The target is the Pseudonocardia lipoprotein with a Yx(FWY)xxD motif.

Target sequence: MFRSTPALAAATAIAAIALTACGGSGGGDGYGASAPVAAPETLAPPAGTVLTANSTAQLGTVVIDGLGWTLYRFDDDTAQPPASNCAGDCATTWPPVLAEPGTPLTVDGIDQAAIGTITRADGGVQLTIGGWPVYRYAADSAPGATDGNGKGEKWFAVTPEGGRAEAP

Starting binder: DPFYDRLNFYLQQIRRHPRLREHYFQVFIYKAQKARTREERRIVRYFVRILRREFPRLYRKYRRRLRRR

Predicted complex (target, then binder):
């Protein structure tokens, strides 16, 4: 629902069109348009990139994004130089955390000097922590969940320094 | 209950992170507005009472959105 589903889920542009196709949008054009303008009282997710240190009982301090989803590193990547080896189906399961140009970055509990970027082969600009490219886990069950930790013995929740999260 | 646990997670971030308190308050509202069932709306009311008590200035700033769902 968070990053992995928003516009894309609309299940594909077709789903979004289906919502507009539900669009008996035809109604009194100017008339109907007025009503929708009043509707956006729903609070959108806050803009910008946020990275927060989150204390966990099981894994110590890990990094979460602005919606609370845990971030991960991949041991087949490299940190010096920073490079991602997760593309294609890998990146569907572990969506890269992308930087958006011109968007502010806010951190809490993470040294801003530890944050960098790489350019992926597809042109996306991915955030790194301590040189390690960072990802979401699409199957995480809830904000703060760390269901991806230890997957394949190569995926680990990332610490504010770029390390693997470890049970204390 | 997954919906309860999710809202509770955001409450903890609001409590723990003064620099991002308003940010996580907004995330809480965003998720609370997705309540669909009577039980989920009851859960929202429970957490909103806590937020009003503990963070009254933020509650007042966002109260219109908190009552709308």
């Amino acid at each position: 629902m968070f990053r992995s589903t928003p516009a894309l889920a609309a299940a594909t542009a077709i789903a979004a069109i289906a919502l507009t196709a539900c669009g008996g949008s035809g109604g009194g054009d100017g008339y109907g348009a007025s009503a929708p303008v009043a509707a956006p009282e729903t609070l959108a997710p806050p803009a910008g990139t946020v990275l927060t240190a989150n204390s966990t009982a099981q894994l110590g301090t890990v990094v979460i994004d602005g919606l609370g989803w845990t971030l991960y590193r991949f041991d087949d990547d490299t940190a010096q130089p920073p490079a991602s080896n997760c593309a294609g189906d890998c990146a569907t399961t572990w969506p890269p955390v992308l930087a958006e140009p011109g968007t502010p970055l806010t951190v809490d509990g993470i040294d801003q000097a530890a944050i960098g970027t790489i350019t992926r082969a597809d042109g996306g600009v991915q955030l790194t922590i301590g040189g390690w490219p960072v990802y979401r886990y699409a199957a995480d069950s809830a904000p703060g969940a760390t269901d991806g930790n230890g997957k394949g013995e190569k995926w680990f929740a990332v610490t504010p320094e770029g390390g693997r999260a470890e049970a204390p | 209950d997954p919906f309860y646990d999710r809202l509770n997670f955001y409450l903890q971030q609001i409590r723990r992170h003064p620099r991002l308190r308003e940010h996580y308050f907004q995330v809480f509202i965003y998720k609370a507005q997705k309540a669909r069932t009577r039980e989920e709306r009851r859960i929202v009311r429970y957490f909103v009472r806590i937020l009003r008590r503990e963070f009254p200035r933020l509650y007042r700033k966002y109260r219109r959105r908190l009552r709308r769902r």

Every structure here, and every verdict on whether binding rises, falls or holds, is computed rather than measured.

## Mutant 1

Q: The starting binder is our first incumbent. What does Phe9Ser/Gln13Glu do in its helix 1?

A: Predicted affinity is far lower. Phe9 rests against the target's Asn54, Ile64, Gly68, Pro143 and Gly144, and Gln13 hydrogen-bonds to that same Asn54. The mutant cannot be placed reliably. Serine probably covers too little of this patch, although the new charge may share the blame.

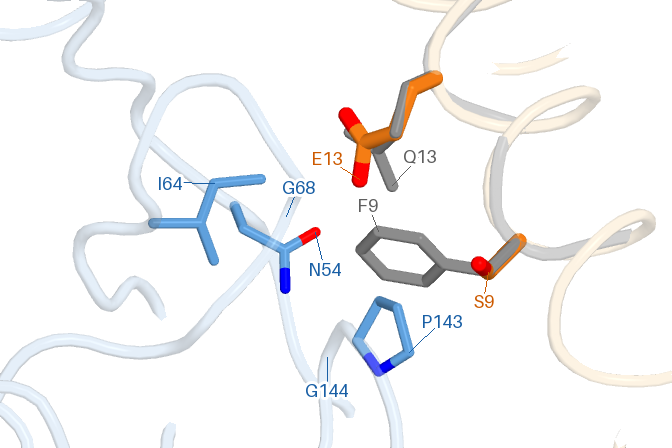
Phe9Ser/Gln13Glu is overlaid on the earlier pose, with old side chains gray, new ones orange, and target Asn54, Ile64, Gly68, Pro143 and Gly144 blue. Only one of the repeated predictions is pictured each time, with dashes for its possible hydrogen bonds; a bond that most other predictions lack is treated as absent in the text.

## Mutant 2

Q: How does Arg65Tyr, in helix 4, fare?

A: It comes out far ahead in the prediction and becomes the incumbent. Arginine touches only target Leu43, whereas tyrosine lies along Glu41, Thr42 and Leu43, suggesting that a broad ring suits this loop. The binder shifts: its Gln33 gains a hydrogen bond to the target's Glu41 backbone, and its Tyr30 leaves target Ala44.

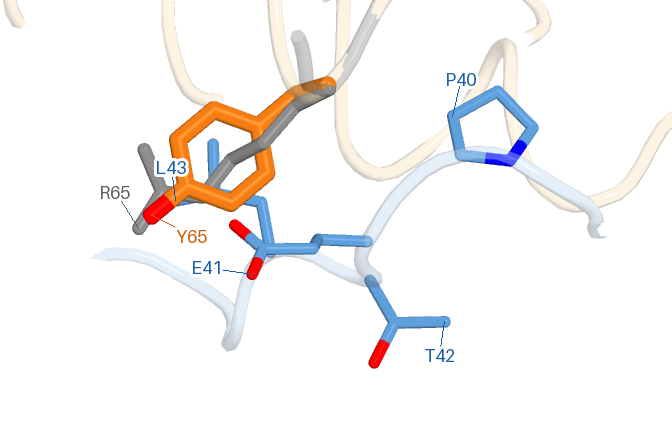
Arg65Tyr is shown beside target Pro40 to Leu43, with the old binder overlaid on the new pose.

## Mutant 3

Q: What about His23Tyr/Arg38Ser, in helices 2 and 3?

A: The pair is predicted to impair binding. Tyrosine keeps histidine's contacts with target Pro46, Val50 and Gly66, and position 38 has no stable contact either way. However, the binder moves and loses interactions with target Asp65, Leu67 and Thr106, perhaps to accommodate the larger ring.

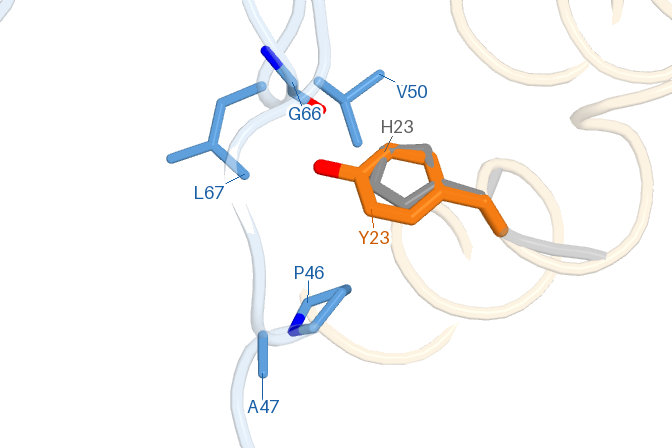
His23Tyr appears in the new pose near target Pro46, Val50 and Gly66.

## Mutant 4

Q: What follows from His17Met, in the loop after helix 1?

A: It is expected to reduce affinity sharply. Histidine touches target Thr52 and hydrogen-bonds to Asp108 and the Ala53 backbone. Methionine keeps only the Thr52 contact, so the missing polar bonds are a likely cost.

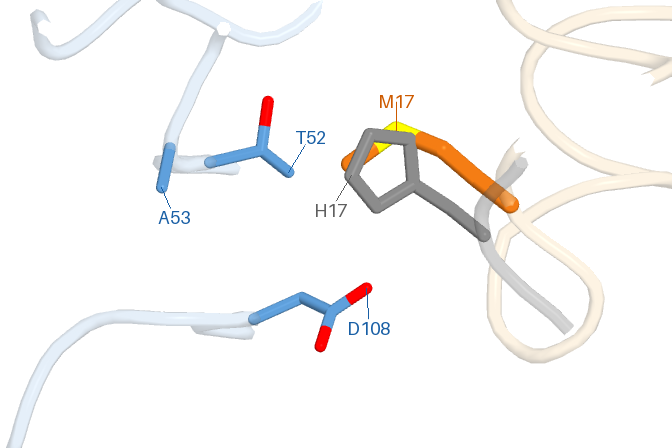
His17Met is shown with target Thr52, Ala53 and Asp108.

## Mutant 5

Q: And Leu20Arg, in the same loop?

A: This mutant is far inferior by the score. Leucine sits against Val50, Thr52, Thr106 and Asp108 on the target's strands, but with arginine no dependable arrangement emerges. Despite the nearby aspartate, the site seems to prefer a compact nonpolar group to a long charged one.

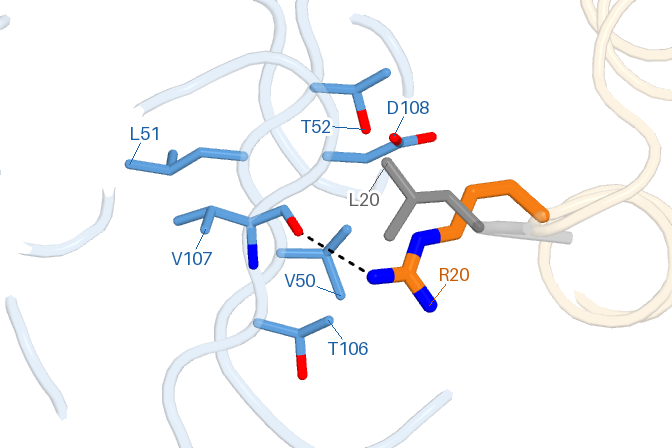
Leu20Arg is shown with target Val50, Thr52, Thr106 and Asp108.

## Mutant 6

Q: Where does Tyr30Leu/Arg45His, in helices 2 and 3, land?

A: Predicted affinity is about the same, so the incumbent stays. Leucine keeps tyrosine's contact with target Pro45 and adds Leu43, while a shift takes binder Val27 off target Pro46. Gain and loss may cancel. Position 45 makes no lasting contact.

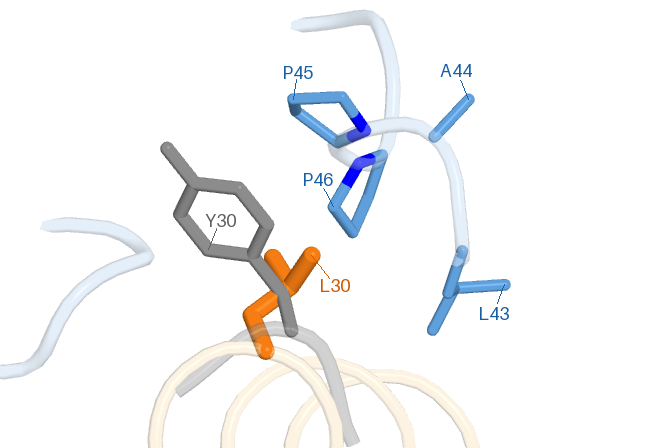
Tyr30Leu is shown beside target Leu43 to Pro46.

## Mutant 7

Q: What would you expect of Phe9His/Arg67Tyr, in helix 1 and the tail?

A: It falls far behind in the prediction, with no trustworthy placement. Binder Arg67 only grazes target Pro40, so suspicion falls on exchanging the well-packed Phe9 for a smaller, more polar ring, though the pair leaves this unproven.

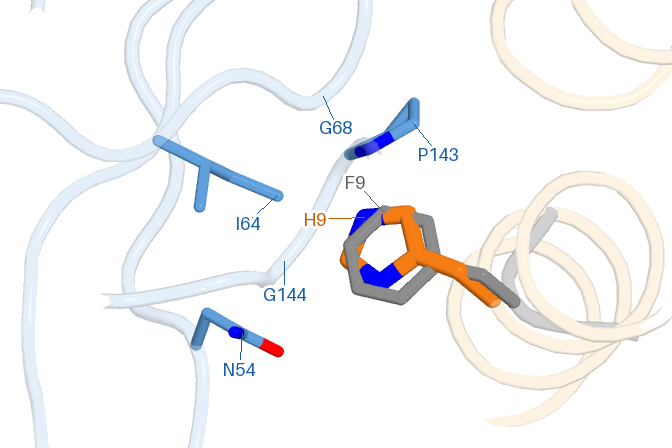
Phe9His is shown among target Asn54, Ile64, Gly68, Pro143 and Gly144.

## Mutant 8

Q: How does His17Asn, a polar replacement, compare?

A: Predicted affinity is much lower. Asparagine retains the hydrogen bond to target Asp108 but loses Thr52 and Ala53, and binder Tyr10, Leu20 and Tyr24 also shed interactions. Methionine and asparagine each reproduce part of histidine's role, and in this incumbent neither part appears sufficient.

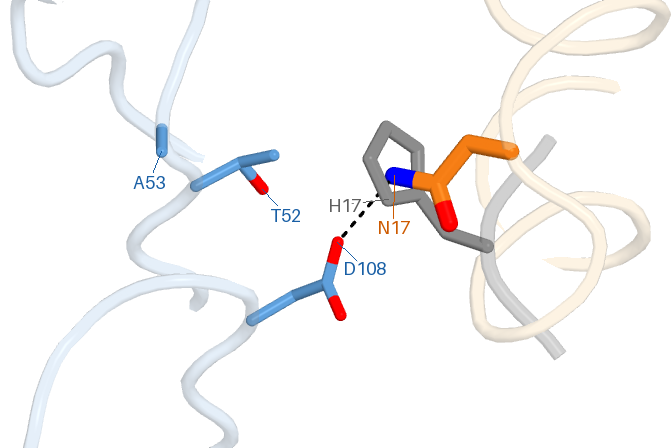
His17Asn is shown with target Thr52, Ala53 and Asp108.

## Mutant 9

Q: What happens with Arg6Met/Arg69Gln, in helix 1 and the tail?

A: The pair is expected to enhance affinity, and both mutations join the incumbent. Methionine touches target Pro143 just as arginine does, and position 69 has no stable partner. An uncharged side chain may suit proline better, but the contacts do not explain the gain.

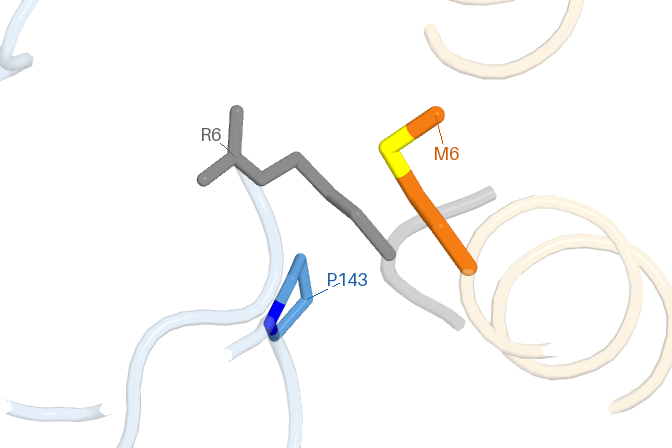
Arg6Met is shown next to target Pro143.

## Mutant 10

Q: What does Arg16His do at the end of helix 1?

A: The prediction is essentially level, and the incumbent stays. Arginine merely brushes target Asn54 and Ser55, and histidine makes no persistent contact in the shifted pose. There is apparently little to lose.

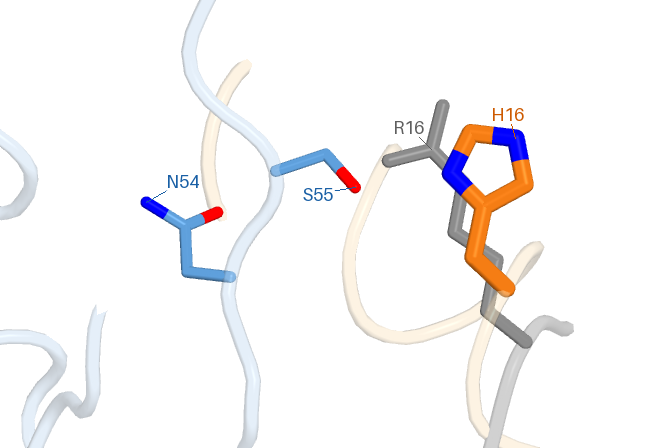
Arg16His is shown near target Asn54 and Ser55.

## Mutant 11

Q: How does His23Arg/Tyr65Arg, in helices 2 and 4, turn out?

A: It is predicted to impair binding severely. Arg23 hydrogen-bonds to the backbone of target Pro46 instead of Gly66, Arg65 gives up target Glu41 and Thr42, and the binder shifts. Undoing mutant 2 could explain much of the drop, leaving Arg23's share uncertain.

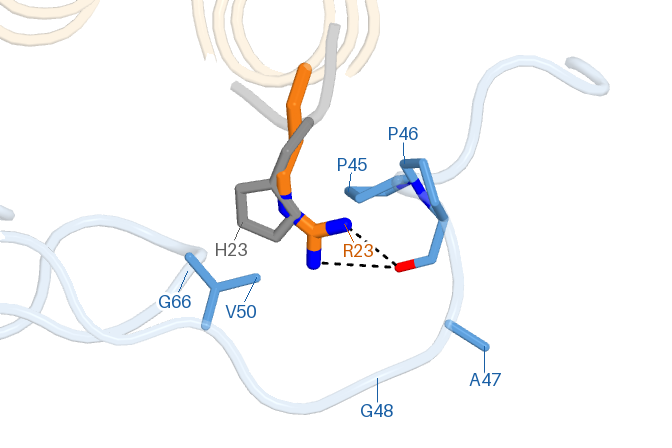
His23Arg is shown with target Pro46, Val50 and Gly66.

## Mutant 12

Q: What of Phe9Thr/Arg41Val, in helices 1 and 3?

A: It comes out behind in the prediction. Threonine loses target Ile64 and Gly68 and scarcely reaches Pro143 and Gly144, although binder Gln13 picks up the Ile64 contact as the pose changes. Position 41 has no stable contact, making the lost ring the likelier cause.

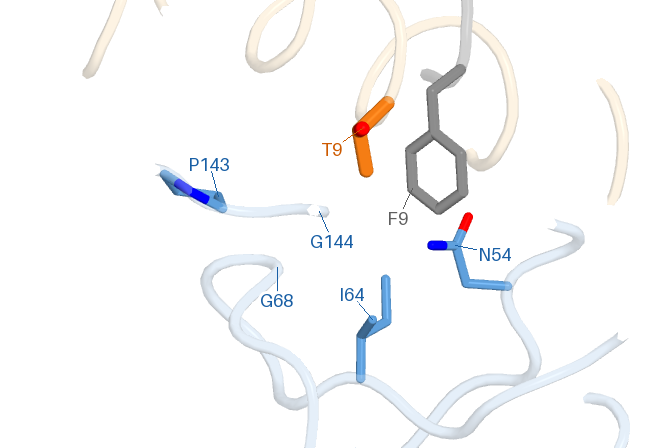
Phe9Thr is shown among target Ile64, Gly68, Pro143 and Gly144.

## Mutant 13

Q: What is the effect of Gln13Leu/Tyr24Phe, in helices 1 and 2?

A: Predicted affinity is higher, and this becomes the incumbent. Leu13 trades a hydrogen bond to target Asn54 for packing against Ile64. Phe24 still touches target Thr52 but lacks tyrosine's bonds to that residue and the Asp65 backbone. Meanwhile, binder His17 leaves target Thr52 and Ala53 and bonds to Asn54. Nonpolar groups may be cheaper to bury here, but neither mutation can be credited alone.

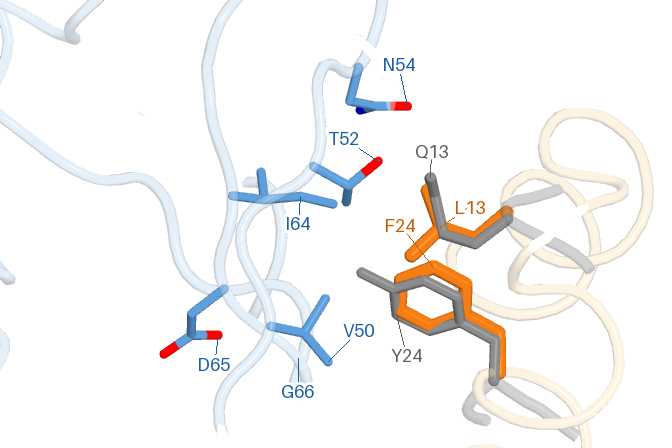
Gln13Leu/Tyr24Phe is shown with target Thr52, Asn54, Ile64 and Asp65.

## Mutant 14

Q: Where does His23Glu, in helix 2, rank?

A: By the score it is far inferior. Histidine nestles against target Pro46 and Gly66 and hydrogen-bonds to the latter's backbone. Glutamate only skims Pro46, and the binder moves. A carboxylate is probably a poor match for these uncharged loop residues.

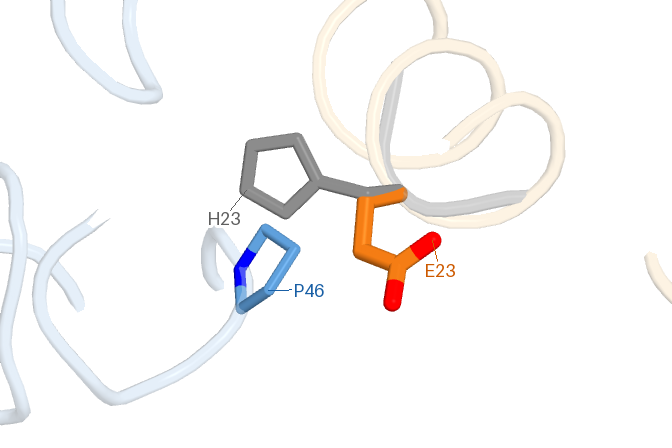
His23Glu is shown by target Pro46, with the old binder overlaid on the new pose.

## Mutant 15

Q: What comes of Phe9Val/Tyr10Arg, neighbors in helix 1?

A: The pair is expected to reduce affinity greatly. Valine keeps target Pro143 but loses Gly68 and Gly144. Arginine preserves tyrosine's backbone bond to target Leu67 but no longer packs against that residue. The lost aromatic surface plausibly matters, though the two effects cannot be separated.

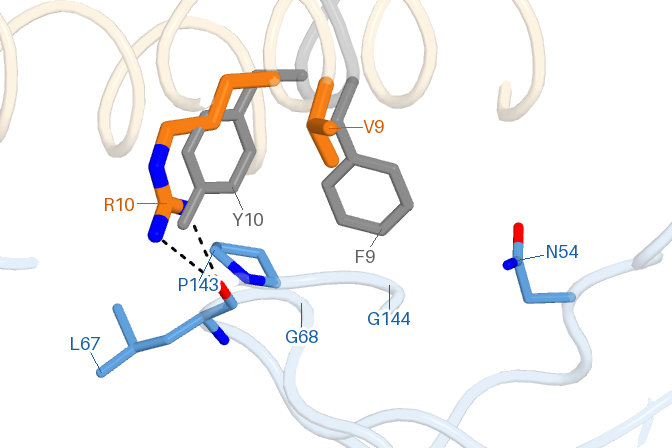
Phe9Val/Tyr10Arg is shown with target Leu67, Gly68, Pro143 and Gly144.

## Mutant 16

Q: What happens when Tyr65Phe removes a hydroxyl from helix 4?

A: Predicted binding is about unchanged, and tyrosine stays. Phenylalanine covers the same target residues, Glu41, Thr42 and Leu43, which suggests that the ring supplies the benefit seen in mutant 2.

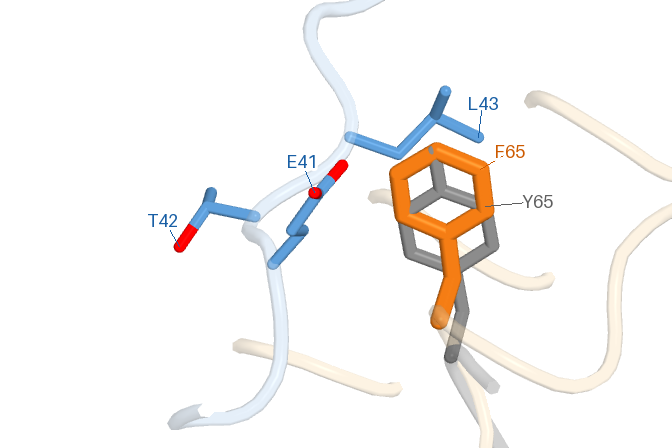
Tyr65Phe is shown beside target Glu41, Thr42 and Leu43.

## Mutant 17

Q: How does His23Asn/Gln26Gly, within helix 2, perform?

A: Predicted affinity is lower. Asparagine keeps target Pro46 and the Gly66 backbone bond but stops packing against Gly66. Glycine surrenders nearly all of glutamine's contact with target Leu43 and Pro46 and may also loosen the helix. Either mutation could be responsible.

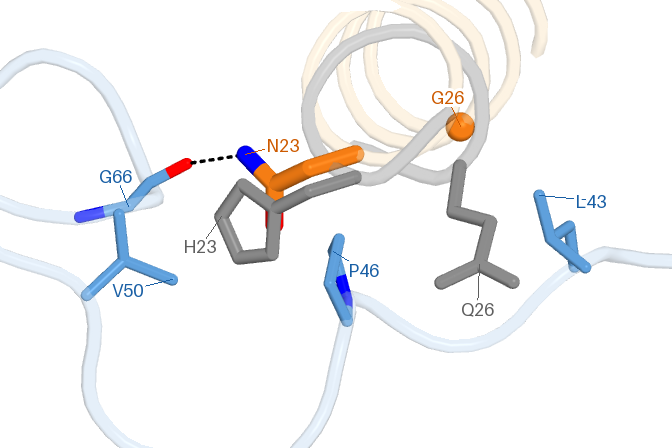
His23Asn/Gln26Gly is shown with target Leu43, Pro46, Val50 and Gly66.

## Mutant 18

Q: And Gln33Leu, farther along helix 2?

A: The prediction is roughly a tie, so glutamine stays. Leucine loses the contact with target Thr42 and the backbone bonds to Glu41 and Leu43, while binder Tyr30 regains target Ala44. Those bonds may add little over bonds to water.

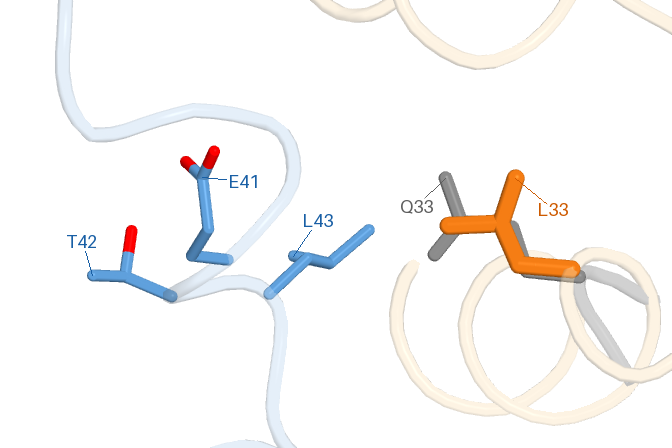
Gln33Leu is shown beside target Glu41, Thr42 and Leu43.

## Mutant 19

Q: What does Phe24Trp/Gln33Arg do in that helix?

A: Predicted affinity holds about steady, and the incumbent remains. Tryptophan leaves target Thr52 for Ile64, Gly66, Leu67 and Gly68, while arginine hardly reaches target Leu43. Binder His17 and His23 gain contacts as Leu20 and Gln26 lose some, so the changes may offset one another.

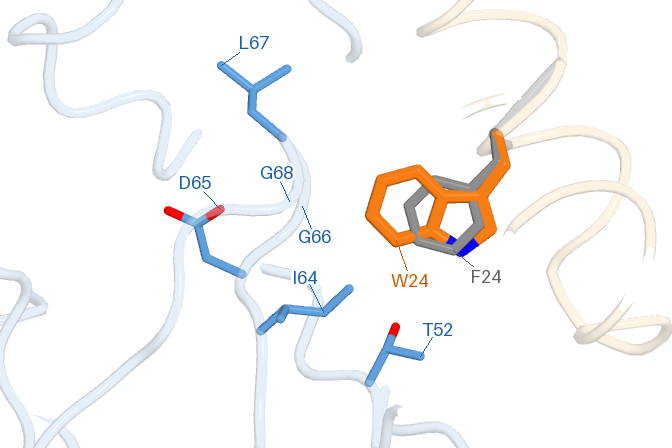
Phe24Trp appears in the new pose with target Thr52 and Ile64 to Gly68.

## What the target wants

The best design overall is mutant 13, which carries Arg6Met/Gln13Leu/Tyr24Phe/Arg65Tyr/Arg69Gln. Its interface is confidently modelled, and its predicted affinity is far higher than the starting binder's.

Final sequence: DPFYDMLNFYLQLIRRHPRLREHFFQVFIYKAQKARTREERRIVRYFVRILRREFPRLYRKYRRYLRRQ

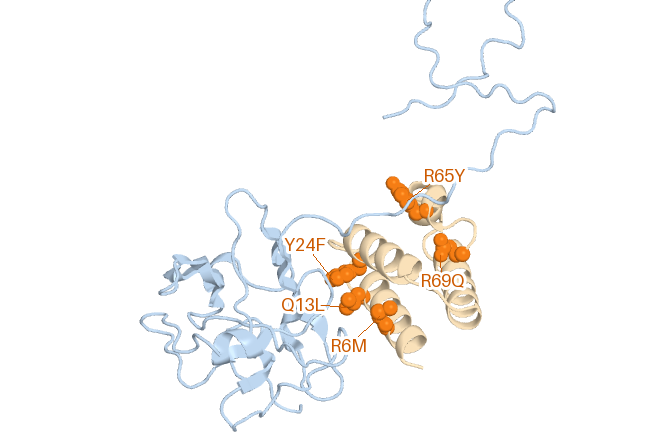
The final complex shows the target in pale blue and the binder in pale orange, with side chains that differ from the start as orange spheres.

The predictions favor an aromatic ring, tyrosine or phenylalanine, at binder position 65 against target Glu41 to Leu43. They also favor leucine at 20 on the target's strands, histidine at 17 as a hydrogen-bonding partner, and histidine at 23 against target Pro46 and Gly66. Each of these preferences is supported by a single mutation.

Paired mutations give less direct support for binder Phe9 and Tyr10 over target Leu67, Gly68 and Pro143, for keeping Gln26, and for Leu13 with Phe24 and Met6 with Gln69. Binder positions 16, 30 and 33 appear tolerant of the replacements tried.

The predictions argue against small or polar side chains at 9, arginine at 20, glutamate at 23, and methionine or asparagine at 17. Overall, they favor nonpolar packing with the two histidines left in place, while the hydrogen bonds from binder positions 13, 24 and 33 seem dispensable.